# A three-helix minibinder on an AraC family regulator: what does each edit do?

The target is an AraC family transcriptional regulator from Gammaproteobacteria, possibly one domain of it: MQNPVFHELPPLLIAGLREPLDDQSAKTIPLLWKKFAPYLGNIPCQKGRDAYGLCVKSNDSSNGLYYYMAGCEVSEFVDLPKDLSPLIVPAHKYVVFQHTKHISKIRETIDYVFDKWLPESGKQHNPQSIHFFERYTEDYNPETGFGGTEIWLPII

The starting design is a 90-residue minibinder: SFLTKKELRKLRKKLKKLFDKYFKKFKKYSKDPDKEEEYHVMYKKIKKVFNEIAKVLDDIKNDPDKKDVYDEYFEMNDEMNRKVVRTIIH

Folding the sequences together gives this model.
């Protein structure tokens, strides 16, 4: 595993499609991305073409669970398509991991981050609004399933 | 709530043990395509634990004498949810 890189970011404005996380999510998240894909490049004030897969703490206390959002960054929320939801990610410090294996192995990278790297690092996870997110850059090759894949972990 | 802080802490430990047992199987089955039914069964058992925690949190949320126990349940619930979410996203 390559050494992670530290970043500090201002608030991120994300527009995307969201769904609750549950035991069906392994089947439904790929469908969510298929539904989101046509919006990429077609959202008012879209900032770049990076795609974000975010695990977001739900404010609804009834289930106490998270939702997943497939989205992109915008510079402001203006004329947002009806089906897209806005999300404001507060300013955070992050540690960023490159996922270098095939995308089907993303779980192994996530497990490494939480189960090995974080306990040994002396850093603390900051789970307050965002559990973590995946960032897919232009280097991601959907035909091969390699490249351009990052795991962003908020820290204190 | 009718339960004392001592009873609530005892219940919290019981719920944590139950979650740990179910979560171990949940994670194991998540990796095995032949265990899809068992995976969903473990998720349902985990949800029952979350429902019990939610009932406790709701029962004591406005009791100032039990704020420390409320915080303990809240933190445990949050940690448990993070573990489940990581497992779901593979």
């Amino acid at each position: 595993m390559q050494n992670p890189v530290f970043h500090e970011l201002p608030p991120l404005l994300i527009a995307g499609l969201r769904e609750p996380l549950d035991d069906q999510s392994a089947k439904t998240i790929p469908l969510l991305w298929k539904k989101f894909a046509p919006y990429l490049g077609n959202i008012p004030c879209q900032k770049g073409r990076d795609a974000y897969g975010l695990c977001v703490k739900s404010n609804d206390s009834s289930n106490g669970l998270y939702y997943y959002m497939a989205g992109c960054e915008v510079s402001e929320f203006v004329d947002l398509p009806k089906d897209l939801s806005p999300l404001i990610v507060p300013a955070h410090k992050y540690v960023v991991f490159q996922h270098t294996k095939h995308i089907s192995k993303i779980r192994e990278t996530i497990d490494y981050v939480f189960d090995k790297w974080l306990p040994e690092s002396g850093k603390q996870h900051n789970p307050q609004s965002i559990h973590f997110f995946e960032r897919y850059t232009e280097d991601y090759n959907p035909e091969t399933g390699f490249g351009g894949t990052e795991i962003w972990l908020p820290i204190i | 709530s009718f339960l004392t802080k001592k009873e609530l802490r005892k219940l919290r430990k019981k719920l944590k043990k139950l979650f740990d047992k179910y979560f171990k199987k949940f994670k194991k089955y998540s990796k095995d395509p032949d265990k899809e039914e068992e995976y969903h069964v473990m998720y349902k058992k985990i949800k029952k634990v979350f429902n019990e925690i939610a009932k406790v949190l709701d029962d004591i949320k406005n009791d100032p004498d039990k704020k420390d126990v409320y915080d303990e349940y809240f933190e445990m619930n949050d940690e448990m949810n993070r573990k489940v979410v990581r497992t779901i996203i593979h």

Where does the binder sit? It covers a patch built from the target's Leu21 to Lys27 stretch, the strand residues Cys55, Lys57, Tyr66 and Tyr68, the helix from Ile106 to Asp115, and the strand from His131 to Glu134. Greasy side chains fill the middle and charged ones surround them.

What does the starting design do there? On binder helix 3, Val85, Ile88 and Ile89 cover Leu21, Cys55 and neighboring residues, Asp78 pairs with target Lys57, and Arg86 pairs with Asp115. On helix 2, Glu36 forms a salt bridge with target Lys27, while Tyr39, His40 and Tyr43 line up along Asp22 and Asp23. Binder Lys27, on helix 1, also reaches Asp115, and His90 at the chain's end meets Arg107.

How are edits judged? Every structure and every verdict on binding here is computed, not measured. Each round edits the current lead, which changes only when an edit is predicted to improve on it.

## 1. His40Arg

What if His40, on helix 2, becomes arginine? The edit is computed to be strongly unfavorable, and the current lead stays. His40 hydrogen-bonds to Asp23 and rests against it; with Arg40, the model settles on no reliable placement. Arginine's positive charge should suit Asp23, so the contacts do not explain the loss.

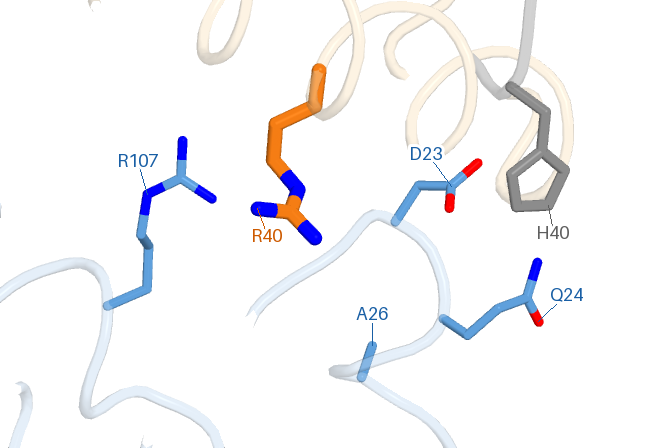
His40Arg laid onto the earlier design's pose, with the old side chain in gray, the new one in orange and target residues Asp23, Gln24, Ala26 and Arg107 in blue. Each close-up shows one of several predicted models, with close polar atoms joined by dashes; the text goes by what most predictions agree on, which may be fewer bonds.

## 2. Arg82Leu

Does Arg82, on helix 3, need its charge? Arg82Leu is computed to be neutral, so the current lead is unchanged. Arginine lies against Pro127 and His131, and its backbone hydrogen-bonds to His131. Leucine touches Phe114 and His131 instead. One greasy contact seems to stand in for another, which suggests that the charge matters little here.

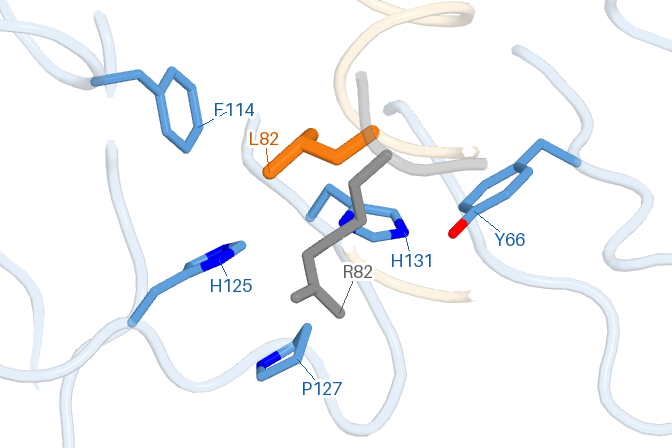
Arg82Leu beside target residues Tyr66, Phe114, His125, Pro127 and His131.

## 3. Phe50Leu

Can Phe50, on helix 2, shrink to leucine? This is expected to reduce affinity sharply, and the edit is dropped. Phe50 has no lasting contact with the target, yet the complex with Leu50 can no longer be placed with confidence. The aromatic ring may matter to the binder's own packing, which the target contacts cannot show.

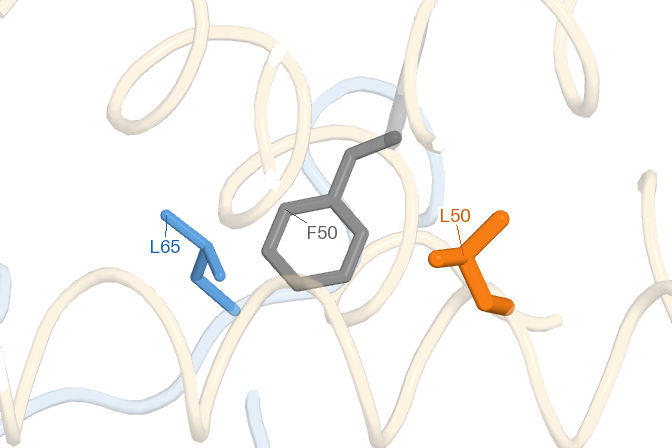
Phe50Leu laid onto the earlier design's pose, near target residue Leu65.

## 4. Ser30Lys and Tyr43Arg

What do two new positive charges do, Ser30Lys on helix 1 and Tyr43Arg on helix 2? Together they are computed to be strongly unfavorable, and the lead holds. Ser30 only grazes Arg107, while Tyr43 lies across Asp22 and Asp23; neither replacement gets a dependable pose. Lysine near Arg107 would set like charges together, a plausible cost, but the pair cannot be split into separate effects.

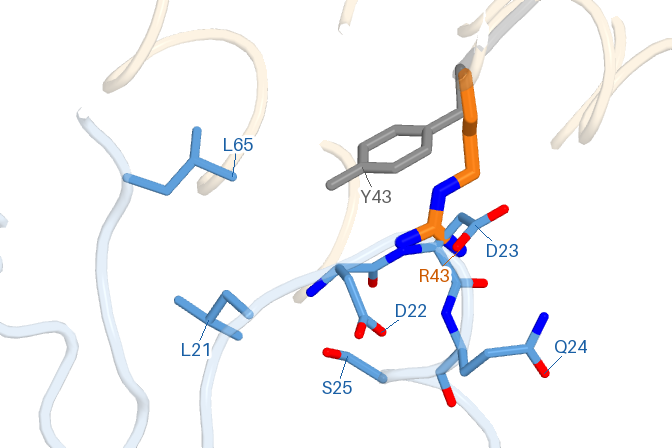
Tyr43Arg laid onto the earlier design's pose, with target residues Leu21, Asp22, Asp23, Gln24, Ser25 and Leu65.

## 5. Phe50Tyr and Arg82Lys

Would gentler swaps pass, Phe50Tyr on helix 2 with Arg82Lys on helix 3? The pair is expected to reduce affinity sharply, so neither edit is kept. Arg82's contacts with Pro127 and His131 lose their reliable model, as does the binding pose overall. Leucine at 82 was neutral, so losing arginine need not be the cause; tyrosine's added polar group at 50 is one suspect.

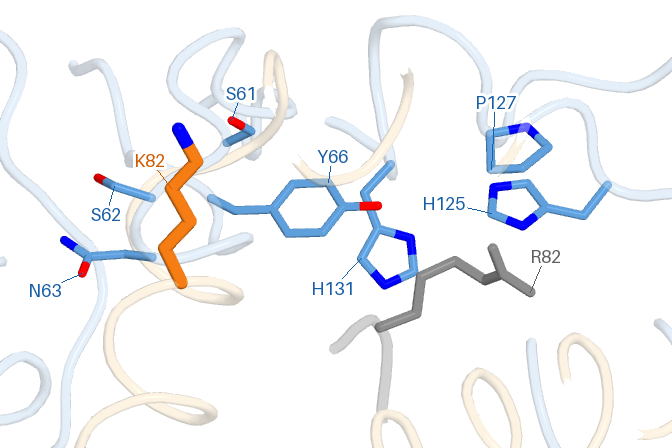
Arg82Lys laid onto the earlier design's pose, with target residues Ser61, Ser62, Asn63, Tyr66, His125, Pro127 and His131.

## 6. Val85Met

What if Val85, on helix 3, becomes the longer methionine? The edit is computed to be favorable, and the design carrying Met85 is the new current lead. Valine touches Leu21, Cys55, Tyr66 and His131; methionine keeps all but Leu21. The number of partners does not rise, so the gain may come from a larger greasy surface against those that remain.

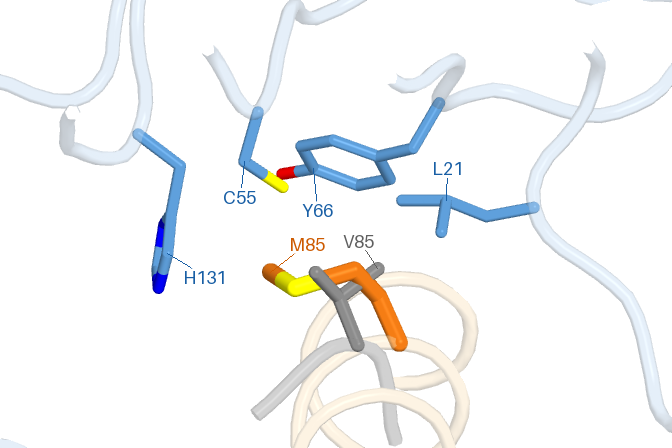
Val85Met beside target residues Leu21, Cys55, Tyr66 and His131.

## 7. Tyr43Gln and His90Ser

Can two ring-bearing residues become small and polar, Tyr43Gln on helix 2 and His90Ser at the chain's end? Together they are computed to be strongly unfavorable, and the Met85 design remains the lead. The binder moves to a different pose, where Gln43 touches Val78 of the target and hydrogen-bonds to its backbone. Tyr43's contact with Asp22 and Asp23 is gone, and Ser90 has no lasting replacement for His90's hold on Arg107, perhaps because it is too small.

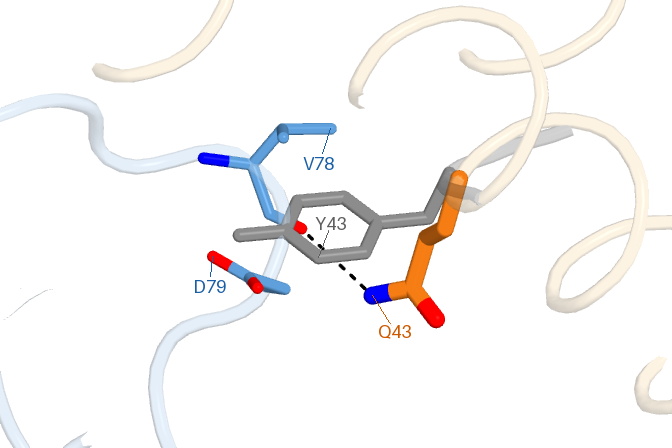
Tyr43Gln with the old binder laid onto the new pose, near target residues Val78 and Asp79.

## 8. His40Gln and Ile89Asp

How do His40Gln, on helix 2, and Ile89Asp, on helix 3, fare together? They are expected to reduce affinity sharply, and the lead is untouched. His40 gives up its modelled bond to Asp23, Ile89 its cover over Leu21, Cys55 and Phe132, and no trustworthy pose remains. A negative charge in that greasy pocket is a likely problem, though glutamine's share is unknown.

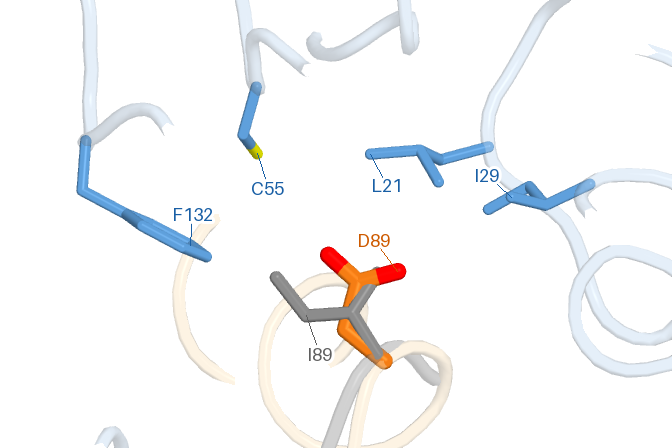
Ile89Asp laid onto the earlier design's pose, with target residues Leu21, Ile29, Cys55 and Phe132.

## 9. Glu36Asp

Does Glu36, on helix 2, tolerate the same charge on a shorter side chain? No: Glu36Asp is computed to be strongly unfavorable, and glutamate stays. Glu36 forms a salt bridge with target Lys27, which Asp36 only grazes. The likely reason is reach, since the charge is the same and only the length differs.

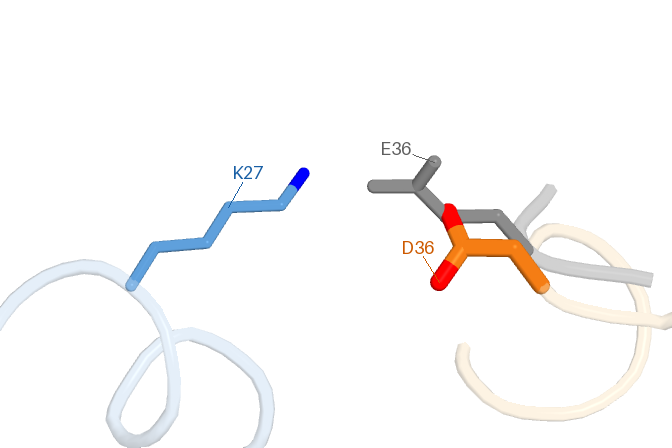
Glu36Asp beside target residue Lys27.

## 10. His40Tyr and Arg82Glu

What of His40Tyr on helix 2 with Arg82Glu on helix 3? The pair is expected to reduce affinity, so the lead stands. Tyr40 still covers Asp23 and adds a hydrogen bond to Gln24, while Glu82 touches Phe114 and His131. Binder Lys27 even gains a salt bridge with Asp111. Contacts are largely kept or added, so they do not explain the drop.

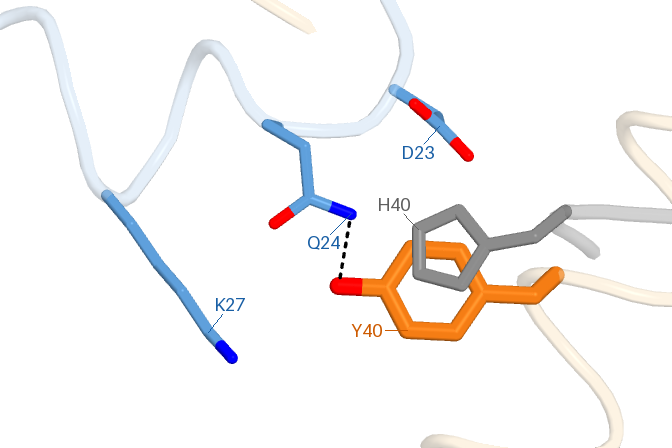
His40Tyr beside target residues Asp23, Gln24 and Lys27.

## 11. Tyr39Glu and Met85Leu

Can Tyr39Glu, on helix 2, be combined with Met85Leu, on helix 3? That combination is computed to be unfavorable and goes no further. Leu85 keeps methionine's partners and touches Leu21 as well, but Glu39 hardly meets Asp23, which Tyr39 had covered. Repulsion between two negative charges may contribute, though the edits were not tried apart.

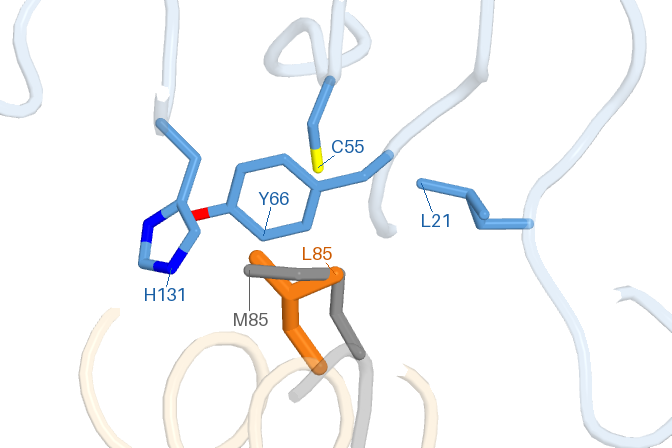
Met85Leu beside target residues Leu21, Cys55, Tyr66 and His131.

## 12. Asp34Glu and Ile88Val

What happens when Asp34, in a loop, becomes glutamate and Ile88, on helix 3, becomes valine? Together they are expected to enhance affinity, and both enter the current lead. Residue 34 has no steady target contact before or after. Val88 keeps Leu21 and Asp22, adds Ser25, and pairs backbone to backbone with Ala26. Elsewhere, binder Lys27 bridges to Asp111 and Asp115, while Met85 loses Cys55 and His131. Valine's smaller size may allow a closer fit, but the pair shares the credit.

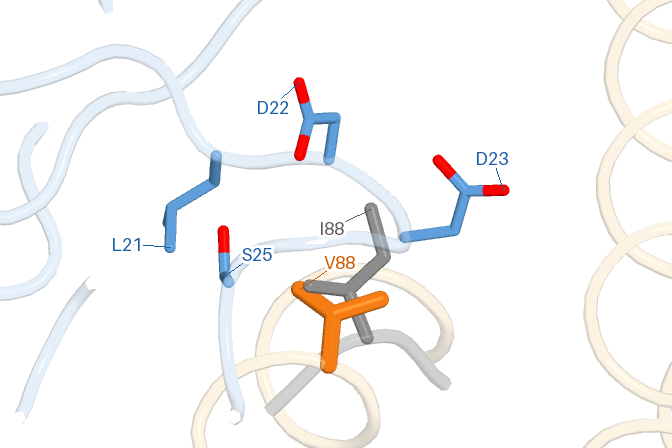
Ile88Val beside target residues Leu21, Asp22, Asp23 and Ser25.

## 13. Asn81Gln and His90Asn

Do Asn81Gln, on helix 3, and His90Asn, at the chain's end, preserve enough? They are computed to be strongly unfavorable, and the lead is kept. Asn81 brushes Asn63, Gly64 and Tyr66, while His90 now lies on Ile106 and hydrogen-bonds to Glu134. Neither new residue can be placed reliably. Asparagine lacks histidine's ring, which may weaken the hold on Ile106, but the blame cannot be assigned.

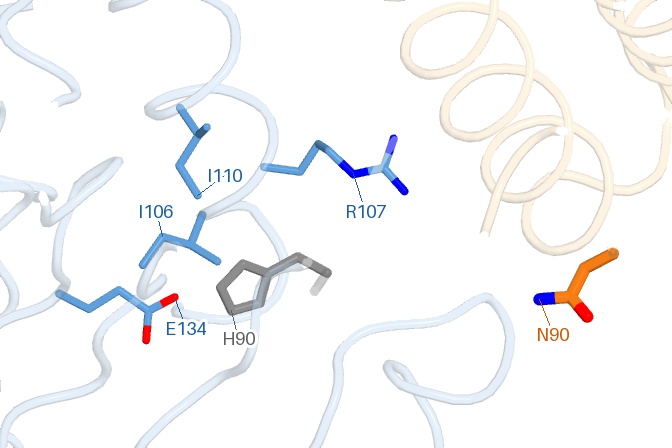
His90Asn laid onto the earlier design's pose, with target residues Ile106, Arg107, Ile110 and Glu134.

## 14. Lys47Arg and Arg82Ala

What if Lys47, on helix 2, becomes arginine while Arg82, on helix 3, is cut to alanine? The pair is computed to be favorable and becomes part of the current lead. Arg47 merely brushes Asn63 and Leu65. Ala82 gives up most of arginine's contact with Tyr66, Pro127 and His131, yet Met85 regains Cys55 and His131 and adds Phe132. A smaller residue at 82 may leave Met85 more room, though neither edit was tested alone.

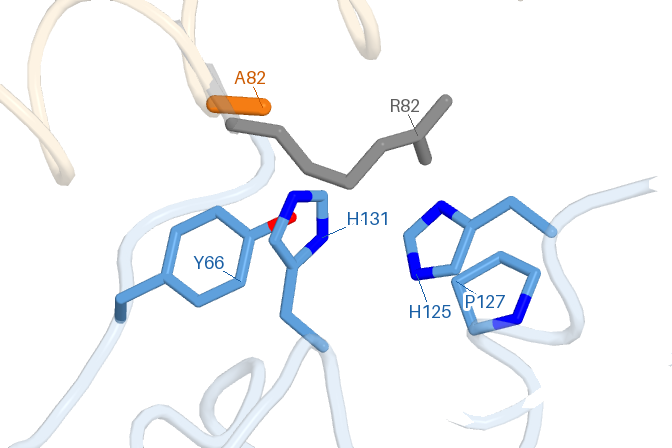
Arg82Ala beside target residues Tyr66, His125, Pro127 and His131.

## 15. Glu36Thr and Arg86Ile

Can the interface lose two charges, through Glu36Thr on helix 2 and Arg86Ile on helix 3? This is expected to reduce affinity, and both original residues stay. Thr36 has no charge with which to bridge target Lys27. Ile86 keeps Phe114 but loses Ile110, Phe132 and the hydrogen bond to His131. Both losses fit the result, and their shares are unknown.

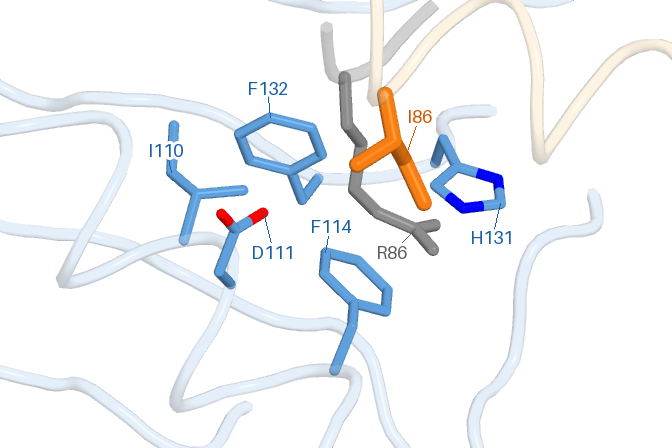
Arg86Ile beside target residues Ile110, Asp111, Phe114, His131 and Phe132.

## 16. Lys31Tyr and His40Phe

Do two more aromatics help, Lys31Tyr on helix 1 and His40Phe on helix 2? They are computed to be strongly unfavorable, so the lead does not change. Tyr31 gains hydrogen bonds to Arg107 and Asp111, and Phe40 still covers Asp23 and Gln24. What disappears is His40's hydrogen bond to Asp23, which phenylalanine's side chain cannot make. That may matter, but the pair hides each edit's part.

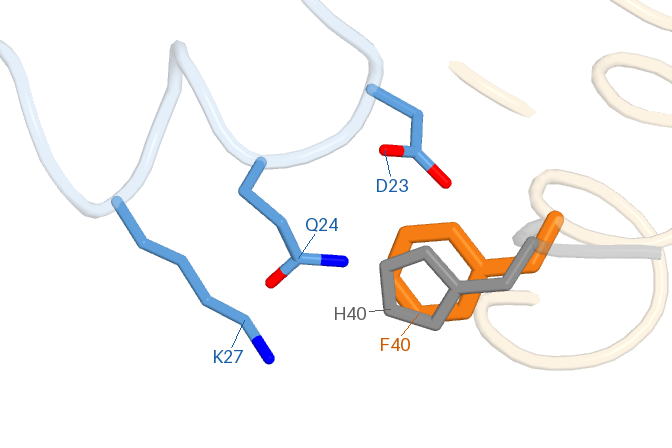
His40Phe beside target residues Asp23, Gln24 and Lys27.

## Which design comes out ahead?

The best design is the one from round 14, carrying Asp34Glu, Lys47Arg, Arg82Ala, Val85Met and Ile88Val. It is computed to be strongly favorable relative to the start: SFLTKKELRKLRKKLKKLFDKYFKKFKKYSKDPEKEEEYHVMYKKIRKVFNEIAKVLDDIKNDPDKKDVYDEYFEMNDEMNAKVMRTVIH

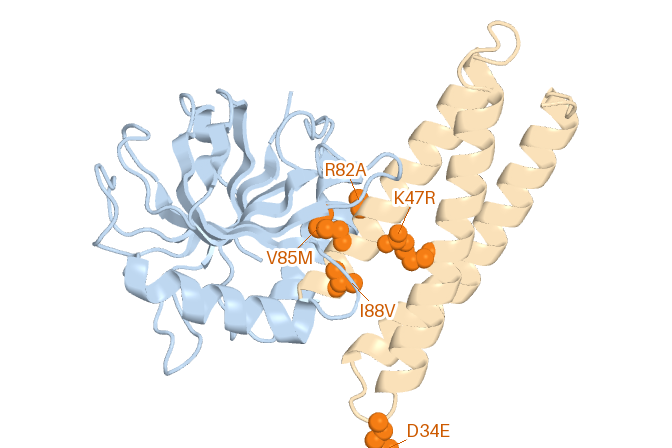
The whole final complex, with the target in pale blue, the binder in pale orange and the side chains that differ from the start as orange spheres.

## What does this target want from a binder?

The predictions favor a greasy core on helix 3. Methionine at 85 is the clearest gain, since it was tested alone. Valine at 88 looks good but arrived with another edit. Isoleucine at 89 covers Leu21, Ile29, Cys55 and Phe132, and aspartate there appeared only in a losing pair. Position 82 does not seem to need a charge: leucine was neutral, and alanine belongs to a favorable pair.

Around that core, the predictions favor specific polar partners. Glutamate at 36 reaches target Lys27, and even aspartate is predicted to be a poor substitute. Histidine at 40 suits Asp23: arginine failed alone, and glutamine, tyrosine and phenylalanine all failed in pairs. Arginine at 86, histidine at 90 and tyrosines at 39 and 43 also look worth keeping, with less certainty, because their replacements were tried only in company.

What should be avoided? The predictions caution against shortening the side chain at 36 and against trimming Phe50, which matters despite having no steady target contact. Negative charge beside Asp23 or in the greasy pocket also looks risky, though only paired edits point that way. More contacts do not guarantee a better prediction, as rounds 10 and 16 show.